# Nanobody design against an NAD(P)-dependent oxidoreductase from Gammaproteobacteria

Target sequence: MTHRQKKIGFIGIGLMGKPMCLRLLAAGFSVTVWNRSAAKLKPVLDAGATAATSVADLVRQSDVLLLCLADTAVVEMISRTQIFPHVTANTLMIDLSSIAPEATRQLADEAQQVGARWVDAPVSGGTKGAESGTLAIMAGG

Starting nanobody, numbered sequentially along the chain: QVQLQESGGGLVQAGGSLRLSCAVSGITDDDYYAYWYRQAPGKQRELVAIIVRDVPPYYADSAKGRFTISRDNTKNTVYLQMDNLKPEDTAVYYCNAYIDSTRYWGQGTQVTVSS

Modelled complex:
Amino acid sequence: MTHRQKKIGFIGIGLMGKPMCLRLLAAGFSVTVWNRSAAKLKPVLDAGATAATSVADLVRQSDVLLLCLADTAVVEMISRTQIFPHVTANTLMIDLSSIAPEATRQLADEAQQVGARWVDAPVSGGTKGAESGTLAIMAGG
Amino acid sequence: QVQLQESGGGLVQAGGSLRLSCAVSGITDDDYYAYWYRQAPGKQRELVAIIVRDVPPYYADSAKGRFTISRDNTKNTVYLQMDNLKPEDTAVYYCNAYIDSTRYWGQGTQVTVSS
């Protein structure tokens, strides 16, 4: 099974999320996207992404979920109310967001309880470093 | 430029209700994260509720079942309806919005719940 067969859900298309999503699309991945501002989706939709109607629907159809959200509180809220209830077995979650380390530990434990795996992929060196780290994680997967 | 203006605080007896408003101005994109926080005297500021497009609102455990966050996008106003108020709800309530990677705070509105 090649990594290009994985269905990717991308939650958060902002300053850092947009270039990562565009890179995944350029690499041939199938990407479904959601963002709080629907207007900000246009560049990634033009590049071949599909818009999700809800985070829950995006989660149910994804093998890999990438998160790039505003803060700890939003990551916790989206994860606990919209992601964990809809995760199927073997879902890989990659958090690109900048959140509190204790929150990351708690969310990783909660993900494991629902059969998912949480990976913190810090953005070092900007979007180039984040892209390389995310691709390595999905390949090692 | 972007400004948040809270209103609706005041003194209320326990068991009563208040509706807080937060007018958001100076924006061109009405699709943003909106938050209510509160800070009681001598305590750290704590999250009360979050609202964002197409996601059910989030509530802290202390607010669940009693408080309702909502917004009116035509008026760019965020509300916090607080029912069955308790003395421990006494605090300054702050509106907060995260817009285009920048966080904005209101000045706060005092809520005092007497027994």
């Amino acid at each position: 099974m090649t990594h290009r067969q994985k269905k990717i859900g991308f939650i958060g298309i902002g300053l850092m999320g947009k270039p990562m999503c565009l890179r995944l699309l350029a690499a041939g991945f199938s990407v479904t996207v959601w963002n709080r501002s629907a207007a900000k989706l246009k560049p990634v939709l033009d590049a071949g992404a599909t818009a999700a109607t809800s985070v829950a629907d995006l989660v149910r159809q994804s093998d890999v979920l990438l998160l790039c959200l505003a803060d700890t509180a939003v990551v916790e809220m989206i994860s606990r109310t919209q992601i964990f209830p809809h995760v199927t077995a073997n879902t890989l979650m990659i958090d690109l967001s900048s959140i509190a380390p204790e929150a990351t530990r708690q969310l990783a434990d909660e993900a494991q309880q629902v059969g998912a795996r949480w990976v913190d992929a810090p953005v070092s060196g900007g979007t180039k470093g984040a892209e390389s780290g995310t691709l390595a994680i999905m390949a090692g997967g | 430029q972007v400004q948040l203006q809270e209103s609706g605080g005041g003194l209320v007896q326990a068991g009563g209700s208040l509706r807080l408003s937060c007018a958001v101005s100076g924006i061109t994109d009405d699709d943003y994260y909106a938050y209510w926080y509160r800070q009681a005297p001598g305590k750290q500021r704590e999250l009360v509720a979050i609202i964002v497009r197409d996601v059910p609102p989030y509530y802290a455990d202390s607010a669940k079942g009693r408080f309702t966050i909502s917004r009116d996008n035509t008026k760019n106003t965020v509300y916090l309806q607080m029912d069955n108020l308790k003395p421990e709800d006494t605090a300054v309530y702050y509106c907060n919005a995260y817009i285009d990677s920048t966080r904005y705070w209101g000045q706060g509105t005092q809520v005092t719940v007497s027994s």

All structures and binding outcomes here are computed rather than measured.

## Trial 1: Y33I+Y35W

Q: In the binder's CDR1, Y33 lies against target R36, A70 and V74, while Y35 hydrogen-bonds to D71 and touches V74. How does Y33I+Y35W compare with the starting design, the first template?

A: It underperforms in silico, and the template stays. No reliable pose emerges. Isoleucine offers less surface than tyrosine, and tryptophan lacks the hydroxyl that can bond to D71, so either replacement could be responsible.

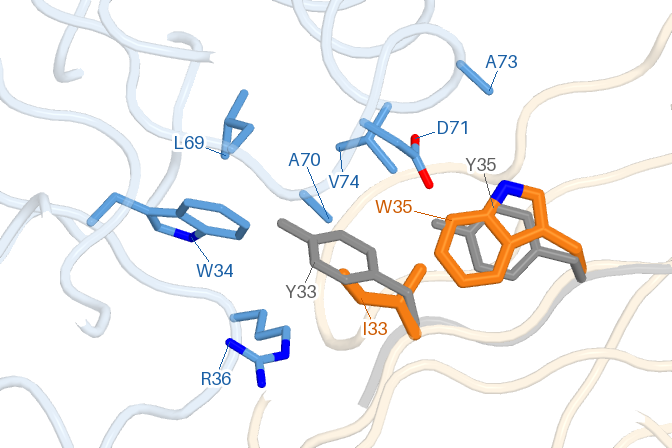
Y33I+Y35W laid onto the earlier pose near target R36, D71 and V74, with old side chains gray, new ones orange and target residues blue. In every panel, a dashed line is a polar contact in that particular model; the text follows the consensus of the predictions, so the two can differ.

## Trial 2: Y32Q+Y58L+Y98T

Q: Binder Y32 grazes target R36, Y58 in CDR2 rests on M77, and Y98 in CDR3 covers A70. What does Y32Q+Y58L+Y98T do?

A: The variant is expected to be a weaker binder and is set aside. Its placement is uncertain. Losing three aromatic rings may remove too much packing surface, but their contributions cannot be separated.

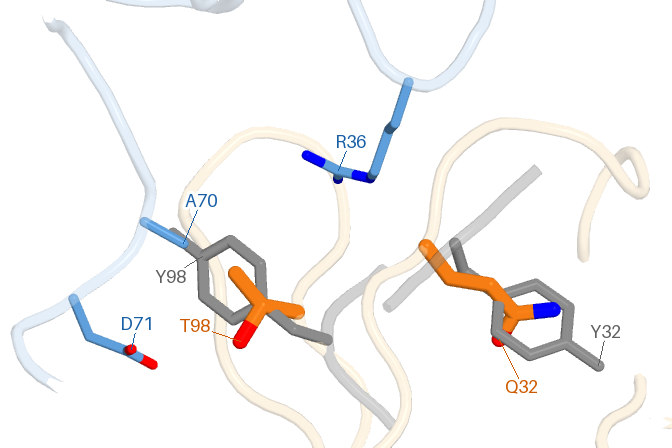
Y98T and Y32Q with target R36, A70 and D71.

## Trial 3: Y58D

Q: What happens when Y58D alone replaces the binder ring that rests on target M77?

A: The result is inferior by the score, so the template stands. The model finds no dependable pose. A short, charged aspartate probably covers methionine poorly, and in this template nothing appears to compensate.

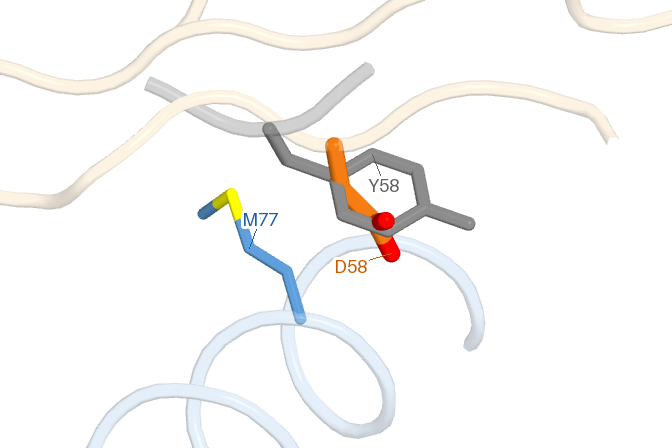
Y58D beside target M77.

## Trial 4: D31N

Q: Binder D31, in CDR1, sits against the target loop residues R36 and S37. How does the similarly shaped but neutral D31N fare?

A: It outperforms the template in silico and takes its place. N31 touches R36 and forms hydrogen bonds with it involving the backbone of each residue. An amide can donate a hydrogen bond to a backbone carbonyl, which a carboxylate cannot, and this may explain the gain. Elsewhere, binder Y33 leaves target A70, Y33 and V55 reach M77, and framework L47 meets A73.

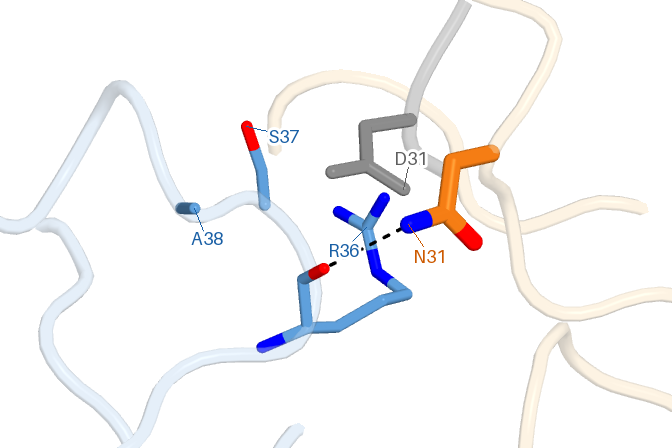
D31N with target R36, S37 and A38.

## Trial 5: Y32G+Y58E

Q: Binder Y32 only brushes target R36, while Y58 now lies along E76, M77 and R80 and hydrogen-bonds to R80. What follows from Y32G+Y58E?

A: A much weaker binder is expected, and the template is kept. There is no trustworthy pose. Glycine may loosen CDR1, and glutamate gives up the ring's packing, though neither effect is isolated.

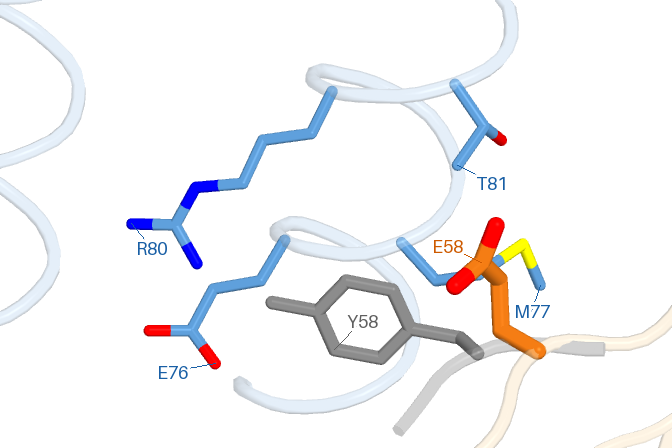
Y58E with target E76, M77 and R80.

## Trial 6: V55I+R103Y

Q: Binder V55, in CDR2, contacts target M77, I78 and Q82, and R103, in CDR3, forms a salt bridge with D71. What is the effect of V55I+R103Y?

A: This pair is far superior by the score and becomes the template. I55 touches target W34, M77 and Q82, Y103 hydrogen-bonds to D71, and binder V52 gains contact with M77. Isoleucine's extra carbon may fill the largely nonpolar patch more fully, while tyrosine keeps D71 partnered without a charge. The credit belongs to the pair.

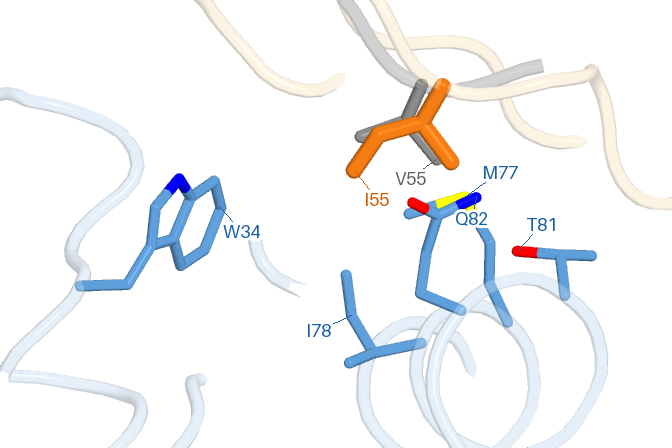
V55I among target W34, M77, I78 and Q82.

## Trial 7: Y33K+Y98R

Q: Binder Y33 spans target R36, V74 and M77, and Y98 covers A70. How does Y33K+Y98R compare?

A: It underperforms badly in silico and is dropped. No convincing complex is predicted. Both replacements bring flexible, positive side chains to nonpolar contacts, and K33 may also be repelled by target R36.

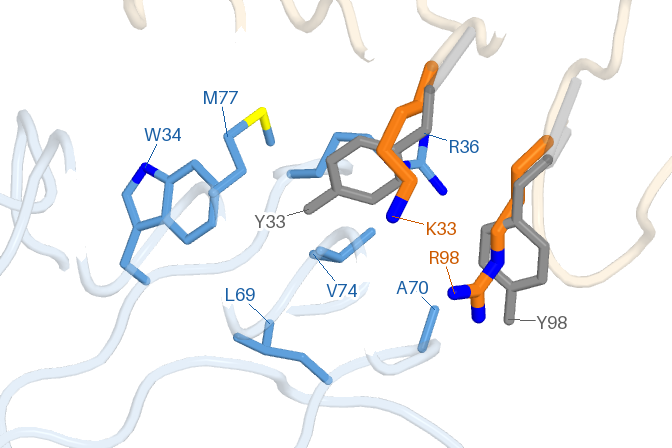
Y33K+Y98R laid onto the earlier pose near target R36, A70, V74 and M77.

## Trial 8: V52S+Y58D+S101D

Q: Binder V52, in CDR2, touches target R36 and M77. Y58 lies along E76, M77 and R80, hydrogen-bonding to R80, and S101, in CDR3, hardly reaches K40. What does V52S+Y58D+S101D yield?

A: It is expected to be a stronger binder, and all three replacements enter the template. D101 forms a salt bridge with target K40. D58 forms another with R80 and still touches M77, although it sits near the like charge of E76. S52 only skims M77.

The two charge pairs plausibly outweigh the lost packing. Y58D alone fared poorly in trial 3, so its value may depend on the accompanying replacements or those adopted since.

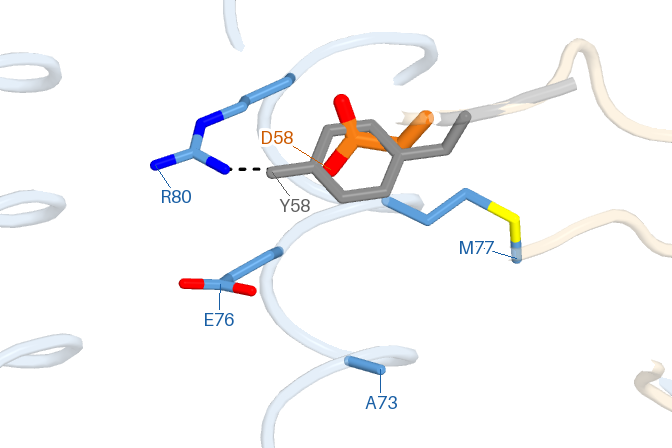
Y58D with target E76, M77 and R80.

## Trial 9: N31D+S52V

Q: Binder N31 hydrogen-bonds with target R36, and S52 skims M77. What comes of restoring the starting residues with N31D+S52V?

A: By the score it is inferior, and the template is unchanged. V52 regains contact with target R36 and M77. D31 touches S37 and keeps its own backbone's bond to R36, but loses the bond to R36's backbone. Binder D58 also moves away from E76 and loses its salt bridge with R80. The lost polar contacts likely matter more than the restored packing.

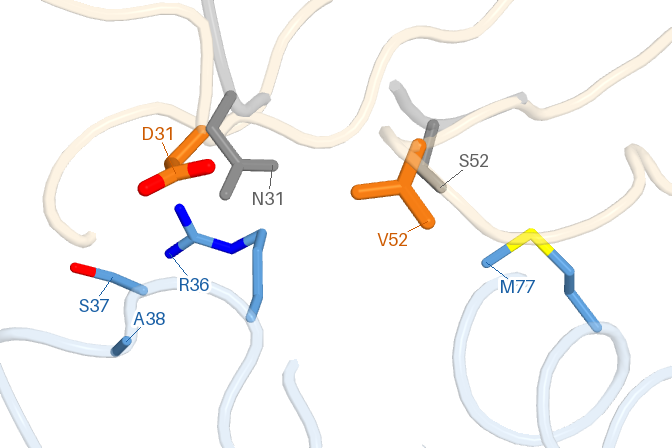
N31D+S52V with target R36, S37 and M77.

## Trial 10: Y35H+S52A+Y98F

Q: Binder Y35 hydrogen-bonds to target D71 and leans on D71 and A73. S52 skims M77, and Y98 covers A70. How does Y35H+S52A+Y98F perform?

A: It is expected to be a far weaker binder and is not kept. H35 only grazes target D71, A73 and V74, while A52 and F98 touch what their predecessors did. Binder Y103 gains a hydrogen bond to A70's backbone and packing against D71. The clearest loss is at position 35, where histidine seems too short to reproduce tyrosine's bond.

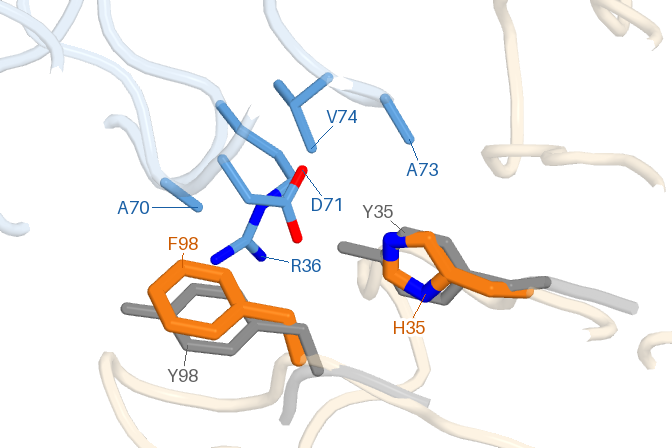
Y35H and Y98F with target A70, D71, A73 and V74.

## Trial 11: Y32N+Y35H+S52I

Q: Binder Y32 brushes target R36, Y35 bonds to D71, and S52 lightly touches M77. What results from Y32N+Y35H+S52I?

A: In silico it underperforms by a wide margin, leaving the template in place. The pose shifts. I52 contacts target W34, R36, V74, M77 and I78, but H35 makes only faint contacts and N32 no lasting ones. Binder N31 loses its hold on R36, while R53 bonds to the backbone of target N35 and R36 and touches A38. Added bulk at 52 may displace the binder, and its extra packing does not appear to repay the lost bonds.

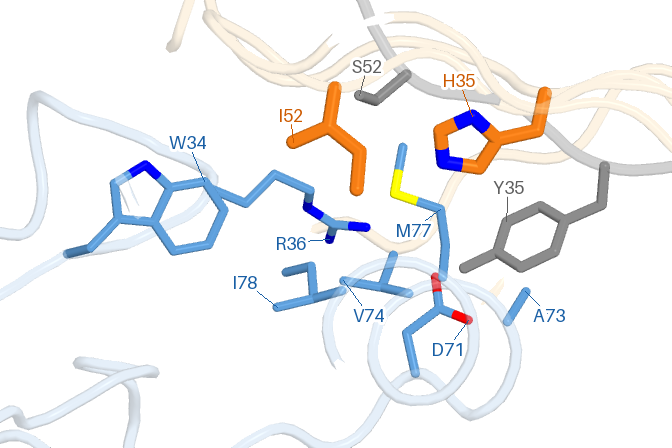
S52I and Y35H with target W34, R36, D71 and M77.

## Trial 12: Y32E+Y35F+S52Y

Q: The same binder positions face target R36, D71 and M77, respectively. What about Y32E+Y35F+S52Y?

A: The variant is far inferior by the score, so the template remains. Its pose is unresolved. Phenylalanine lacks the hydroxyl for D71, and tyrosine may crowd position 52, but the glutamate could also contribute.

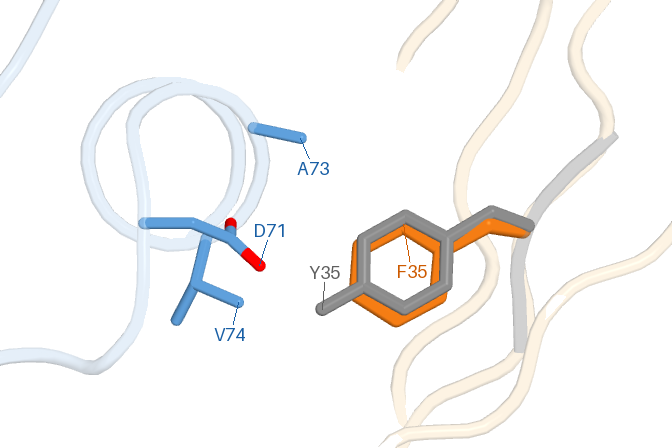
Y35F laid onto the earlier pose near target D71, A73 and V74.

## Trial 13: Y33L+I51L

Q: Binder Y33 lies against target R36, V74 and M77, whereas I51, in CDR2, has no persistent target contact. How does Y33L+I51L fare?

A: Expected to be a much weaker binder, it is discarded. No pose is predicted with confidence. Leucine may be unable to span all three of Y33's partners, and the replacement at 51 could alter the support for CDR2.

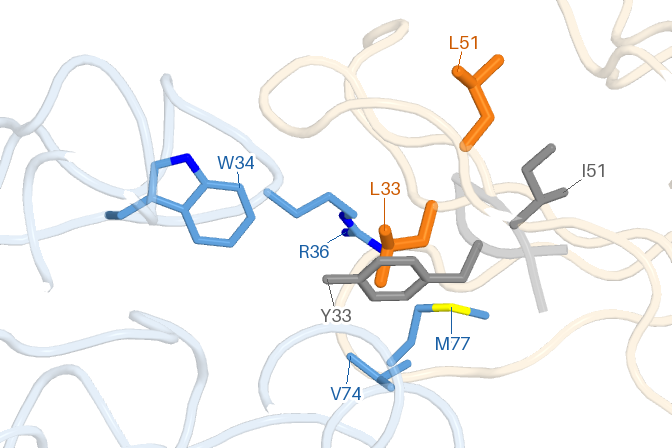
Y33L+I51L with target R36, V74 and M77.

## Trial 14: I55Q

Q: Binder I55 nestles among target W34, M77, I78 and Q82. What does I55Q do here?

A: It underperforms heavily in silico, and isoleucine stays. The binder shifts, and Q55 holds no stable contact with the target. This single replacement suggests that the patch needs a nonpolar side chain, as a polar amide would give up water there for little return.

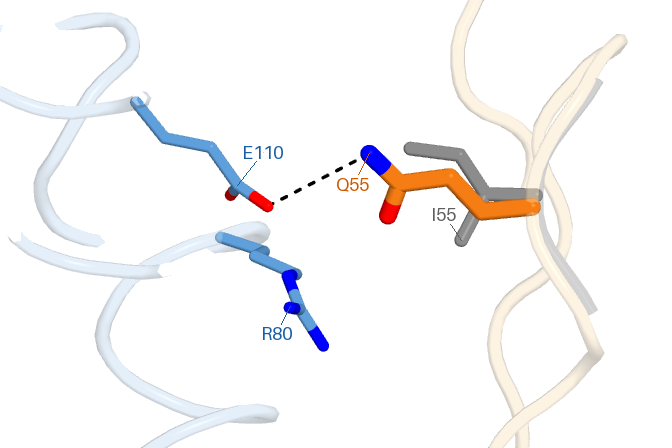
I55Q with target R80 and E110, the old binder laid onto the new pose.

## Trial 15: Y98I

Q: Binder Y98 rests on target A70. How does Y98I, another largely nonpolar option, compare?

A: The score marks it as far inferior, and tyrosine is retained. The complex has no reliable pose. One small contact hardly explains so large a loss. The flat ring may fit where a branched side chain cannot, or may help shape CDR3.

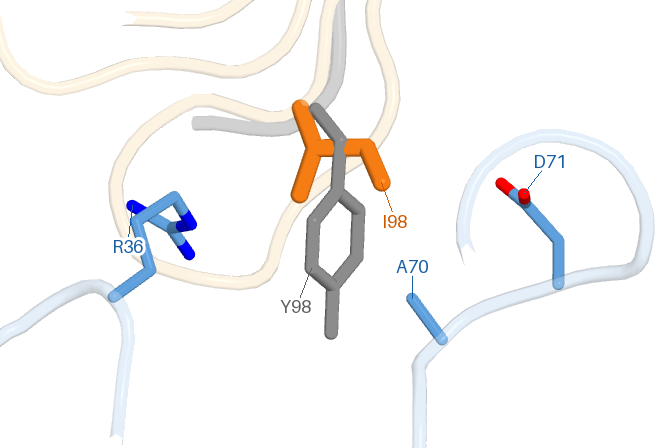
Y98I laid onto the earlier pose near target R36, A70 and D71.

## Trial 16: I50V

Q: Binder I50, in CDR2, meets the target helix at A73, V74 and M77. What is the effect of removing one carbon with I50V?

A: The variant is expected to be a weaker binder, so I50 stays. V50 keeps target A73 and M77 but loses V74, which binder Y35 now touches. The shorter side chain probably leaves the packing less complete.

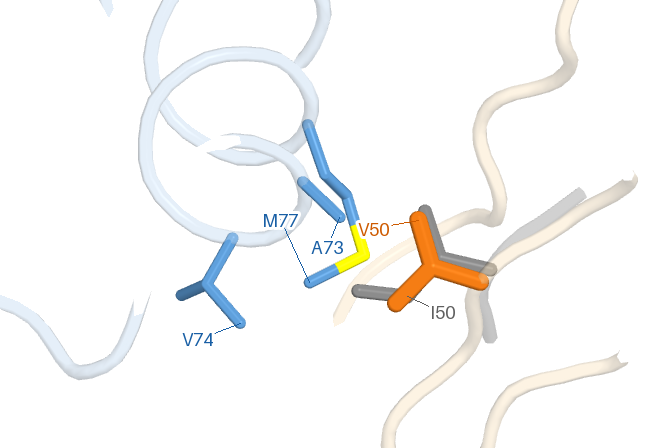
I50V against target A73, V74 and M77.

## Trial 17: Y35W+I55L+Y98F

Q: Binder Y35 bonds to target D71, I55 contacts W34, M77, I78 and Q82, and Y98 covers A70. What happens with the chemically conservative Y35W+I55L+Y98F?

A: It greatly underperforms the template in silico and is not adopted. Its placement is uncertain. Losing Y35's hydroxyl is a plausible cause, consistent with the other trials there, although leucine's different branching or the loss of Y98's hydroxyl may also matter.

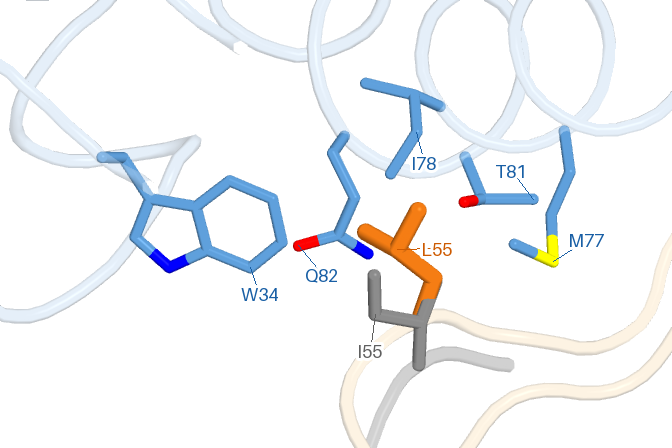
I55L laid onto the earlier pose among target W34, M77, I78 and Q82.

## Trial 18: D58F+D101N

Q: Binder D58 pairs with target R80 while touching M77 near E76, and D101 pairs with K40. How does D58F+D101N perform?

A: A far weaker binder is expected, and the template holds. F58 lies against target E76, M77 and R80, while N101 keeps no regular target contact. Both salt bridges are gone, which likely explains the drop, though their separate worth is unknown.

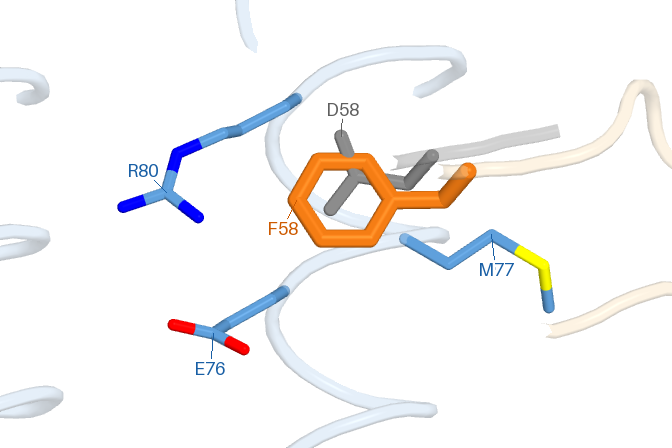
D58F with target E76, M77 and R80.

## The final design

The best design is the template from trial 8, carrying D31N+V52S+V55I+Y58D+S101D+R103Y. It is far superior to the start by the score, and its interface is predicted with confidence.

Final sequence: QVQLQESGGGLVQAGGSLRLSCAVSGITDDNYYAYWYRQAPGKQRELVAIISRDIPPDYADSAKGRFTISRDNTKNTVYLQMDNLKPEDTAVYYCNAYIDDTYYWGQGTQVTVSS

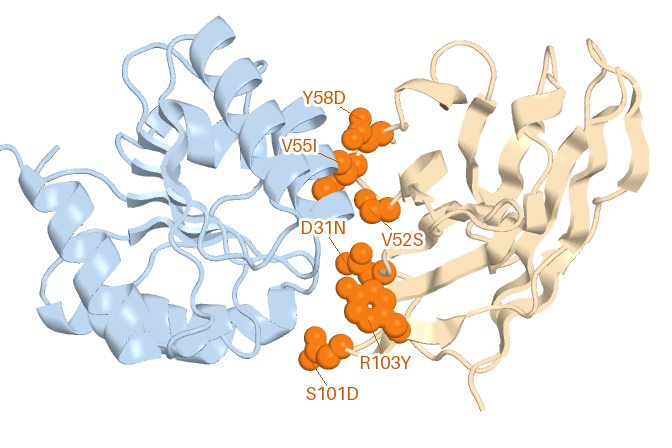
The final complex, with the target pale blue, the binder pale orange and side chains that differ from the start as orange spheres.

## What this target wants from a binder

The predictions favor a close-fitting nonpolar center against target A73, V74 and M77, extending to W34 and I78. Binder Y33, L47, I50 and I55 supply it, and Y98 covers nearby A70. Single replacements support isoleucine over valine at 50, isoleucine over glutamine at 55, and tyrosine over isoleucine at 98.

Around that center, they favor matched polar partners: binder N31 for the backbone of target R36, Y35 and Y103 for D71, and aspartates at 58 and 101 for R80 and K40. Serine at 52 accompanies this arrangement. Apart from N31, support for these choices comes from combined replacements, and D58 appears to depend on its context.

The predictions argue against shrinking the nonpolar center or putting polar or positive side chains into it, adding bulk at 52, and removing both salt bridges. Every variant that replaces binder Y32, Y33, Y35 or Y98 fares worse, so keeping those tyrosines is the favored choice, even though only Y98 is tested alone.